The target was ribonuclease HI from a bacterium of the candidate phyla.

Target sequence: MKIVINFDGGCKNNPGPAAFAFKISFKEEFFTGGGFFKNSTNNRAEWSGLLYALREVQNRFTLKDLEIEIYSDSELVVKQLKRIYRVKDLELKKIFNEVNEILSQVKSFKIEHIPREENKECHKLVEEIFKREGF

Starting nanobody, numbered sequentially along the chain: QVQLQESGGGLVQAGGSLRLSCKASGIIFRSYVMTWYRQAPGKERELVALIYAPGVWLTVDSVKGRFTISRDNVQNTVYLEMNNLKPEDTAVYYCNADNKARGLNYWGQGTQVTVSS

The two are predicted to dock like this:
């Protein structure tokens, strides 16, 4: 079964107030979600978008049957996930380890960088979350 | 004993608003993922929204922008704010508490929401 994940995150002042969003698409349906942190970073927020999307996929589906496509408009996150860049931040290492543990259980996955204009819905959700929190 | 008590359902006209509450007792509330499900007559129970922690949540497409889930870990209560209600939102709404690490899952009895045109 094919699952598509889009995600994004942003941070005011970096570090500072941060929000993340994700979209999980399957069989012509989709779920969206997100979150807010009072004090975080851009990188941690973006990774949180992926983490919570994968947690929800794990909760709803049998991982071994899934083919997951993951799209990000952040070259940094894509290169970190492909292990081209090292993850040194301790908080980010925890997220990275859980993401990789979940992905190790799926049938197959791919991770691709996409242009920003192809990730508009996640950008909109991040903005809506900041507005809701008064930023 | 674990209890999940839903409230706030009722009859409302299309375009109206309702706020559902679910008060939990007998659990360490903050360690549970709280979820709202709904079931319309003749249909299977479906996910509406869930909340992992204050500020970390998910909603399904059909309620995006209209429903907001929140939780109060002091009052041990999860809420569903429902705005711009449509007749297709008519269902029994169920509260669920899930702790996957401990293999624990609990359901409330449900509250009826009826949206008239």
């Amino acid at each position: 079964m094919k699952i598509v994940i889009n995600f994004d995150g942003g941070c005011k002042n970096n570090p500072g107030p941060a929000a993340f969003a994700f979209k999980i698409s399957f069989k012509e349906e989709f779920f969206t979600g997100g979150g807010f942190f009072k004090n975080s970073t851009n990188n941690r927020a973006e990774w949180s978008g992926l983490l919570y999307a994968l947690r929800e996929v794990q909760n709803r589906f049998t991982l071994k049957d899934l083919e997951i496509e993951i799209y990000s408009d952040s070259e940094l996150v894509v290169k970190q996930l492909k292990r081209i860049y090292r993850v040194k931040d301790l908080e980010l290492k925890k997220i990275f380890n859980e993401v990789n543990e979940i992905l190790s259980q799926v049938k197959s996955f791919k991770i691709e960088h996409i242009p920003r204009e192809e990730n508009k819905e996640c950008h909109k959700l991040v903005e809506e979350i900041f507005k809701r929190e008064g930023f | 004993q674990v209890q999940l008590q839903e409230s706030g359902g009722g009859l409302v006209q299309a375009g109206g608003s309702l706020r559902l509450s679910c008060k939990a007792s007998g659990i360490i509330f903050r360690s549970y993922v709280m979820t709202w499900y709904r079931q319309a007559p003749g249909k299977e129970r479906e996910l509406v929204a869930l909340i992992y922690a204050p500020g970390v949540w998910l909603t399904v497409d059909s309620v995006k922008g209209r429903f907001t889930i929140s939780r109060d870990n002091v009052q041990n209560t999860v809420y569903l704010e429902m705005n711009n209600l449509k007749p297709e939102d008519t269902a029994v709404y169920y509260c669920n508490a899930d702790n996957k690490a401990r293999g624990l899952n609990y359901w409330g009895q449900g509250t009826q929401v009826t949206v008239s045109s």

All structures here were computed rather than measured, and every verdict on binding is a prediction drawn from a modeled interface.

## Design 1: position 59

The first edit was T59->V, in the binder's CDR2. The starting nanobody had no reliable pose, so T59 had no assignable contacts. In terms of binding, the edit was predicted to make the design superior to its parent.

V59 formed a backbone-to-backbone hydrogen bond with T32, on a target strand. Valine suits an extended backbone and may have favored strand pairing, although this bond alone did not explain its advantage over threonine. The design became the parent.

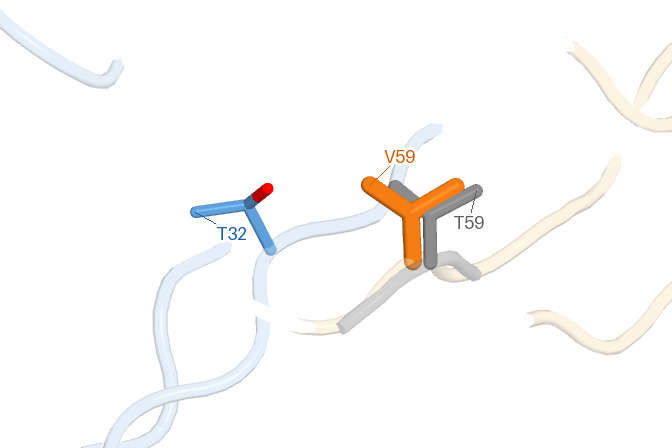
T59->V beside target T32, with the old side chain in gray, the new one in orange and target residues in blue. Only one of the repeated predictions is pictured each time, with dashes for its possible hydrogen bonds; only those that persist from model to model count as bonds in the text.

## Design 2: position 58

The edit was L58->Y. In CDR2, L58 had rested against the target's strand residues F22 and F31 and helix residue E56. For binding, the change was predicted to be very harmful.

No dependable pose emerged. Tyrosine's rigid, hydroxyl-tipped ring probably fitted poorly where leucine had lain between strand and helix. The parent was kept.

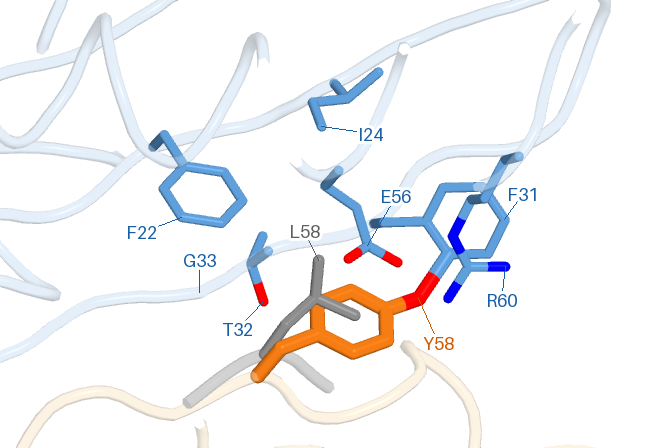
L58->Y with target F22, F31 and E56.

## Design 3: position 58

L58->R replaced the same leucine, removing its packing against target F22, F31 and E56. The edit was expected to weaken binding greatly.

The complex could not be modeled with confidence. Arginine might in principle pair with the target's E56, but placing a charge beside its phenylalanines probably cost more than such a pairing could repay. L58 stayed.

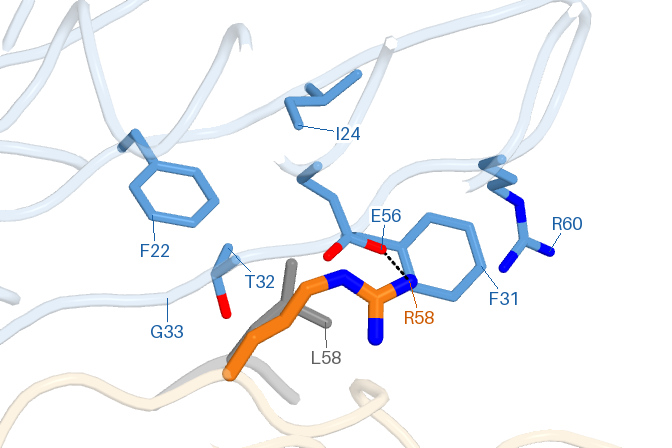
L58->R with target F22, F31, E56 and R60.

## Design 4: positions 52 and 59

This design combined Y52->H and V59->G in CDR2. The binder's Y52 had leaned on the target's own Y52 and hydrogen-bonded to target E56, while V59 had paired with the target backbone at T32. Given both edits, the model expected sharply diminished binding.

The pose became uncertain. Histidine offers a smaller ring and glycine loosens a strand, but this design could not separate their effects. Both edits were dropped.

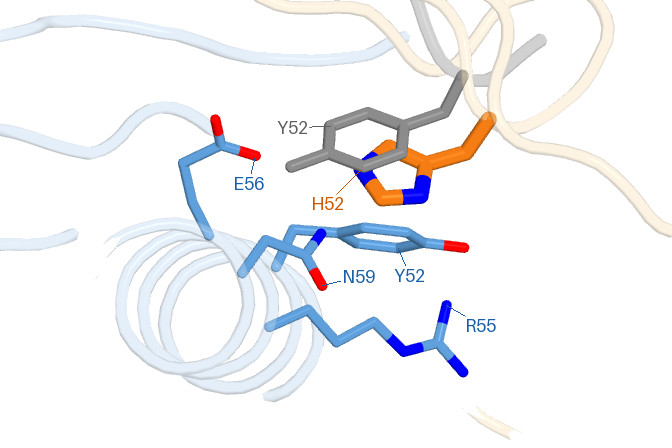
Y52->H with target Y52, R55, E56 and N59.

## Design 5: positions 52 and 59

Y52->R and V59->I altered the same residues, the first in contact with target Y52 and E56, the second bonded to the backbone of T32. The pair was predicted to be detrimental to binding.

No trustworthy pose was found. Isoleucine resembles valine, whereas arginine gives up the ring altogether, but neither was tested alone and the cause remained open. The parent stood.

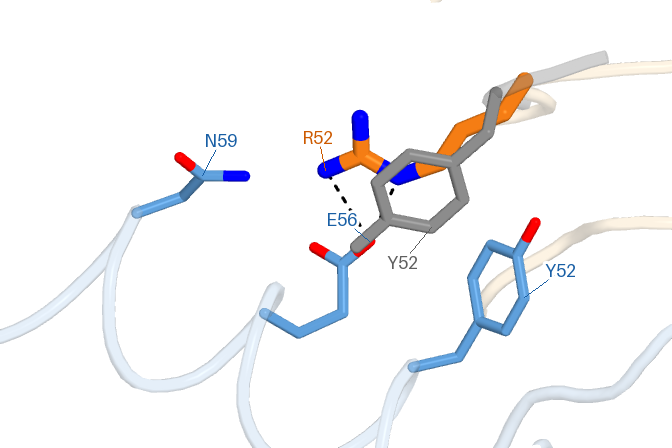
Y52->R with target Y52, E56 and N59.

## Design 6: position 58

L58->F put an aromatic ring in place of the leucine that touched target F22, F31 and E56. Following the edit, the modeled complex was much less stable.

The binder had no well-defined placement. Since phenylalanine lacks tyrosine's hydroxyl and also fared badly, ring size or shape seemed a likelier obstacle than polarity alone. The edit was discarded.

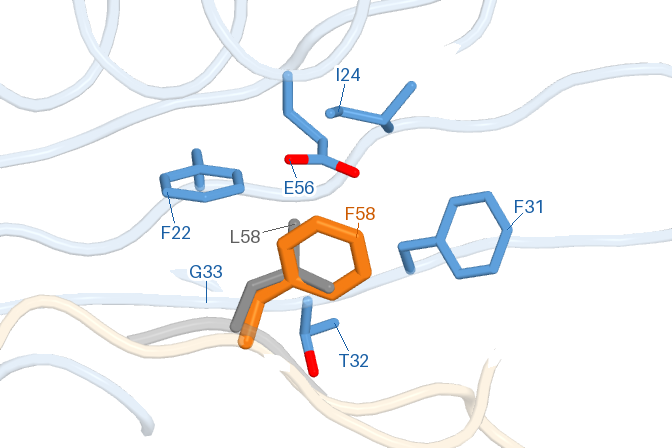
L58->F with target F22, I24, F31 and E56.

## Design 7: position 58

L58->I exchanged the leucine lying against target F22, F31 and E56 for its isomer. In the prediction, this made the binder far inferior to the parent.

Again the pose was unresolved. Isoleucine matches leucine in volume and hydrophobicity but branches closer to the backbone, which suggested that the site selected for a particular shape. L58 was retained.

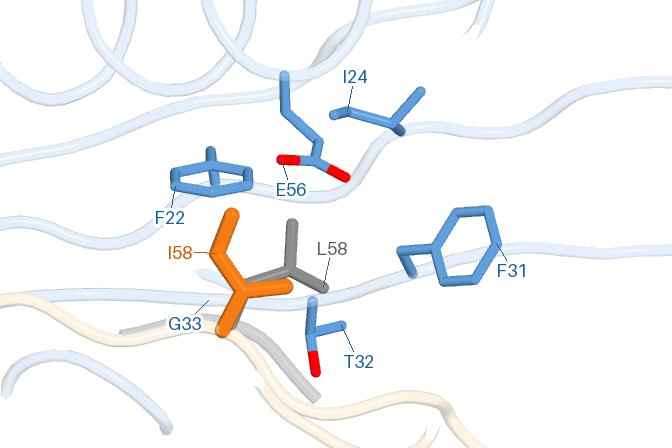
L58->I with target F22, F31 and E56.

## Design 8: positions 56 and 59

The edits were V56->N and V59->H. In CDR2, V56 had nestled against target F20, G35 and Y52, and V59 had bonded to the backbone of T32. For predicted binding, the combination was severely harmful.

The model gave no reliable arrangement. A polar amide probably suited the aromatic patch poorly, and histidine may have disturbed the strand pairing; either could have been responsible. Neither was kept.

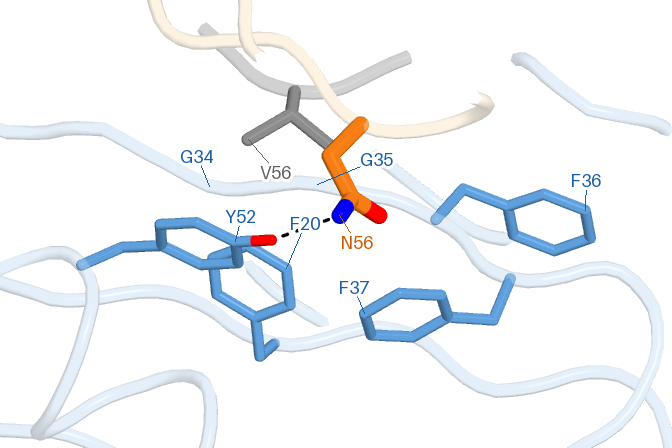
V56->N with target F20, G35, F37 and Y52.

## Design 9: positions 56 and 58

V56->T and L58->D changed neighboring hydrophobic contacts. V56 had touched target F20, G35 and Y52, and L58 had touched F22, F31 and E56. Together the edits were expected to weaken binding substantially.

No convincing pose remained. Aspartate would bring negative charge near the target's phenylalanines and E56, a plausible penalty, though threonine's share was unknown. The parent was unchanged.

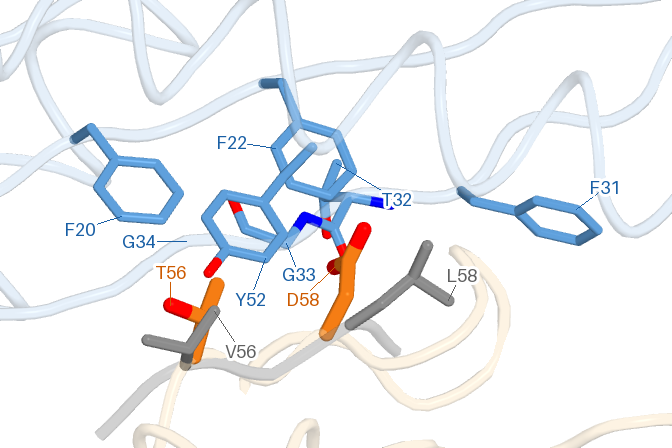
V56->T and L58->D laid onto the parent's pose, with target F20, F22, F31 and Y52.

## Design 10: positions 54 and 57

This design carried P54->N and W57->F, both in CDR2. P54 had made no consistent contact. W57 had covered target G33, L125 and I129 and shared a backbone hydrogen bond with G34. With these edits, the model expected greatly improved binding.

N54 hydrogen-bonded to target Y52. F57 kept the backbone bond and lay on G33, G34 and I129. Elsewhere, binder L50 met target E56, and binder D61 touched E29 and bonded to the backbone of F30, while binder G55 lost its backbone bond to F36.

Glycines leave a flat surface on a strand, and the smaller ring may have settled there more closely. Replacing proline may also have relaxed the loop. Neither edit could be credited alone, and both passed into the new parent.

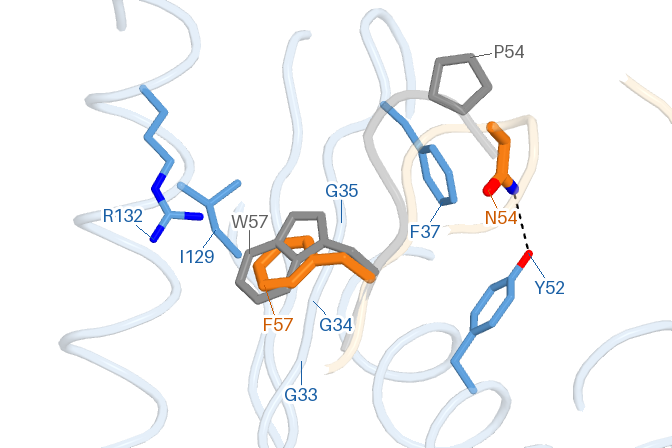
P54->N and W57->F with target G33, G34, Y52 and I129.

## Design 11: positions 54 and 59

N54->D was paired with V59->T. N54 had hydrogen-bonded to target Y52, and V59 to the backbone of T32. The pair was computed to be detrimental to binding.

Both bonds survived, and T59 added another to T32. However, binder L47, L50 and Y52 lost their packing against target R60, E56 and Y52, respectively. The extra bond apparently did not compensate. The result agreed with the earlier preference for valine, though the new charge could also have contributed. The parent was retained.

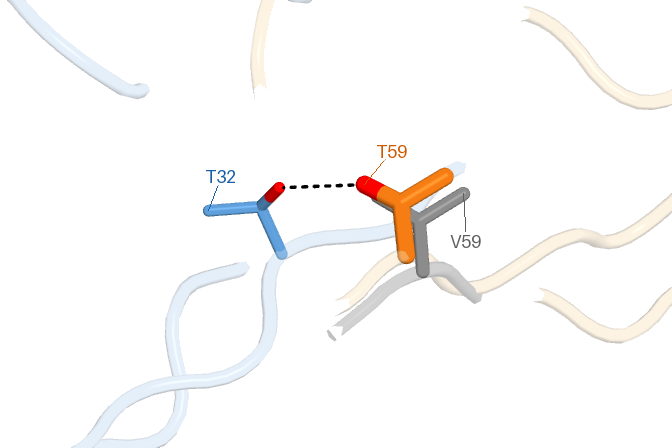
V59->T beside target T32.

## Design 12: position 59

V59->A shortened the residue whose backbone paired with target T32. After this edit, the complex was predicted to be less stable.

A59 kept the backbone bond, but binder D61 no longer touched target E29. Alanine favors strands less than valine does, so the side chain may have mattered by steadying the segment. With the threonine results, this pointed to a residue both branched and nonpolar. V59 stayed.

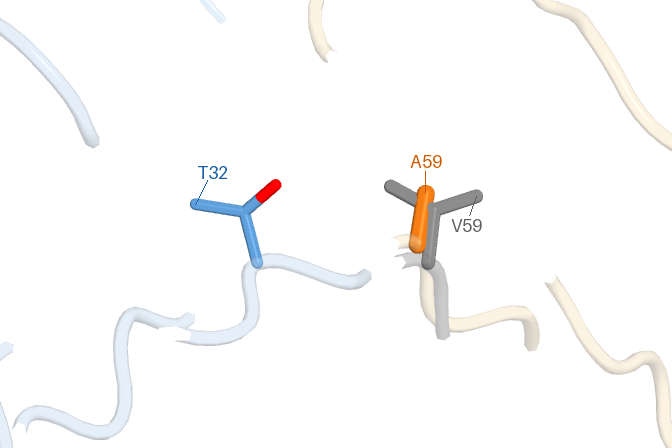
V59->A beside target T32.

## Design 13: position 57

F57->L replaced the ring that lay on target G33, G34 and I129, at a residue also backbone-bonded to G34. The modeled binder was far inferior to its parent.

L57 preserved the backbone bond but lost the packing, and binder D61 lost contact with target E29. Both phenylalanine and tryptophan had covered this shallow surface, so a flat ring probably did what a branched chain could not. F57 was kept.

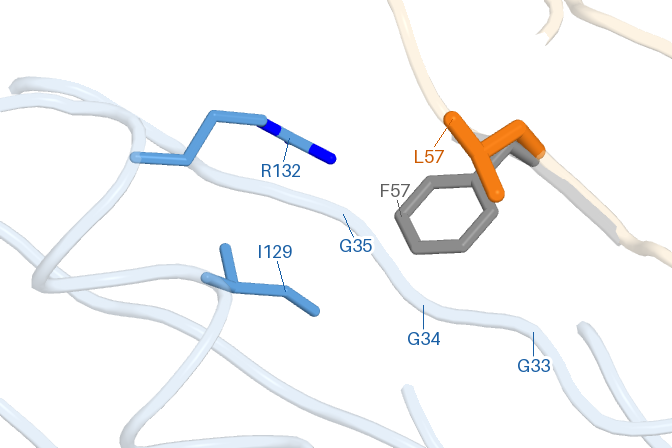
F57->L with target G33, G34, I129 and R132.

## Design 14: position 52

Y52->H was now made alone. The binder's tyrosine had packed against target Y52 and E56 and hydrogen-bonded to E56. For predicted binding, the edit was essentially inconsequential.

H52 kept the hydrogen bond but not the packing. Contacts from binder L50, L58 and D61 to target E56, F22 and E29, respectively, also disappeared, and it was unclear why these losses cost so little. The bond may have been this position's main contribution. The result also cast suspicion on glycine in design 4, although that parent differed. Y52 remained.

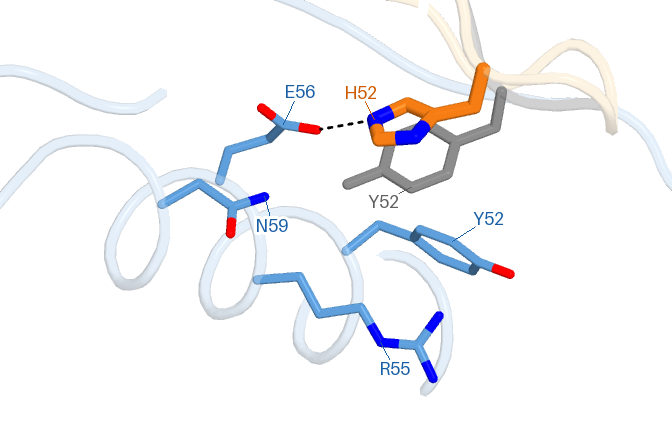
Y52->H with target Y52, R55, E56 and N59.

## Design 15: position 100

The edit was K100->R, in CDR3, where the lysine had only grazed target N59. It was expected to improve binding.

R100 formed a salt bridge with target E56 and rested against N59. Binder Y37 gained a hydrogen bond to target R60 and F57 reached R132, while D61 lost its contact with E29. Arginine's long reach and broad charged group probably engaged E56 well enough to outweigh the nearby positive charge of R60. The edit was carried forward.

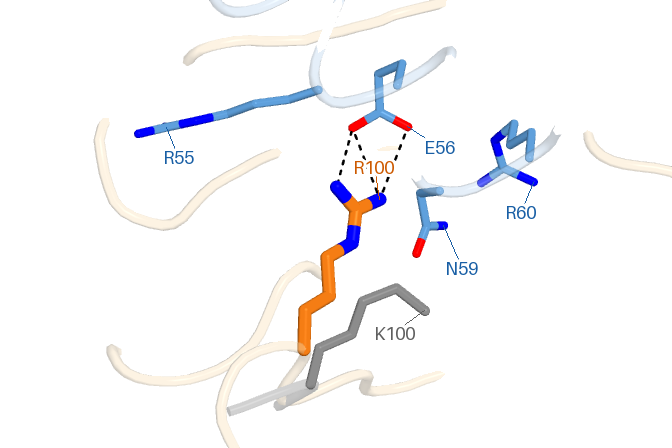
K100->R with target R55, E56, N59 and R60.

## What the predictions favored

Design 15 was the best overall, carrying P54->N, W57->F, T59->V and K100->R. Its interface was modeled with confidence, and its predicted binding far exceeded that of the starting nanobody.

Final sequence: QVQLQESGGGLVQAGGSLRLSCKASGIIFRSYVMTWYRQAPGKERELVALIYANGVFLVVDSVKGRFTISRDNVQNTVYLEMNNLKPEDTAVYYCNADNRARGLNYWGQGTQVTVSS

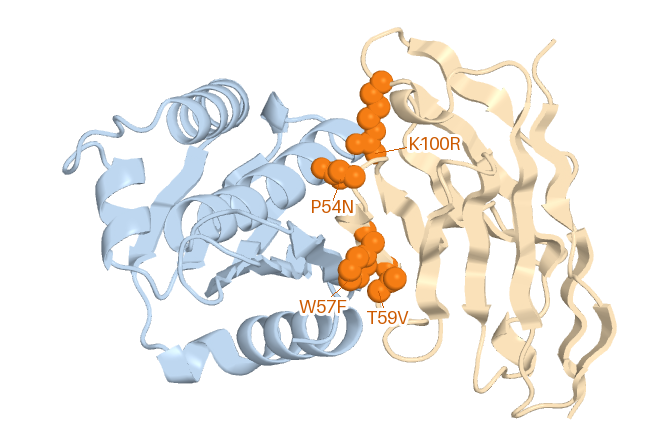
The final complex, with the target in pale blue, the binder in pale orange and side chains that differ from the start as orange spheres.

The predictions favored a CDR2 running along the target's strand, with backbone bonds from binder F57, V59 and D61 to target G34, T32 and F30. The preferred side chains were a flat ring at 57 over the target's glycines, leucine at 58 against its F22 and F31, and valine at 59. Binder V56 filled the patch formed by target F20, F37 and Y52, though its polar replacements were tested only in combination.

On the helix, the models favored hydrogen-bonding residues at binder positions 52 and 54, with tyrosine or histidine serving at 52, and arginine at 100 to pair with target E56. Framework residues, left unedited, extended the interface: Y37 and L47 met target R60, V60 met F31, and K64 formed a salt bridge with E121.

The changes to avoid, according to the predictions, were rings, charges or even isoleucine at 58, loss of the ring at 57, and smaller or more polar residues at 59.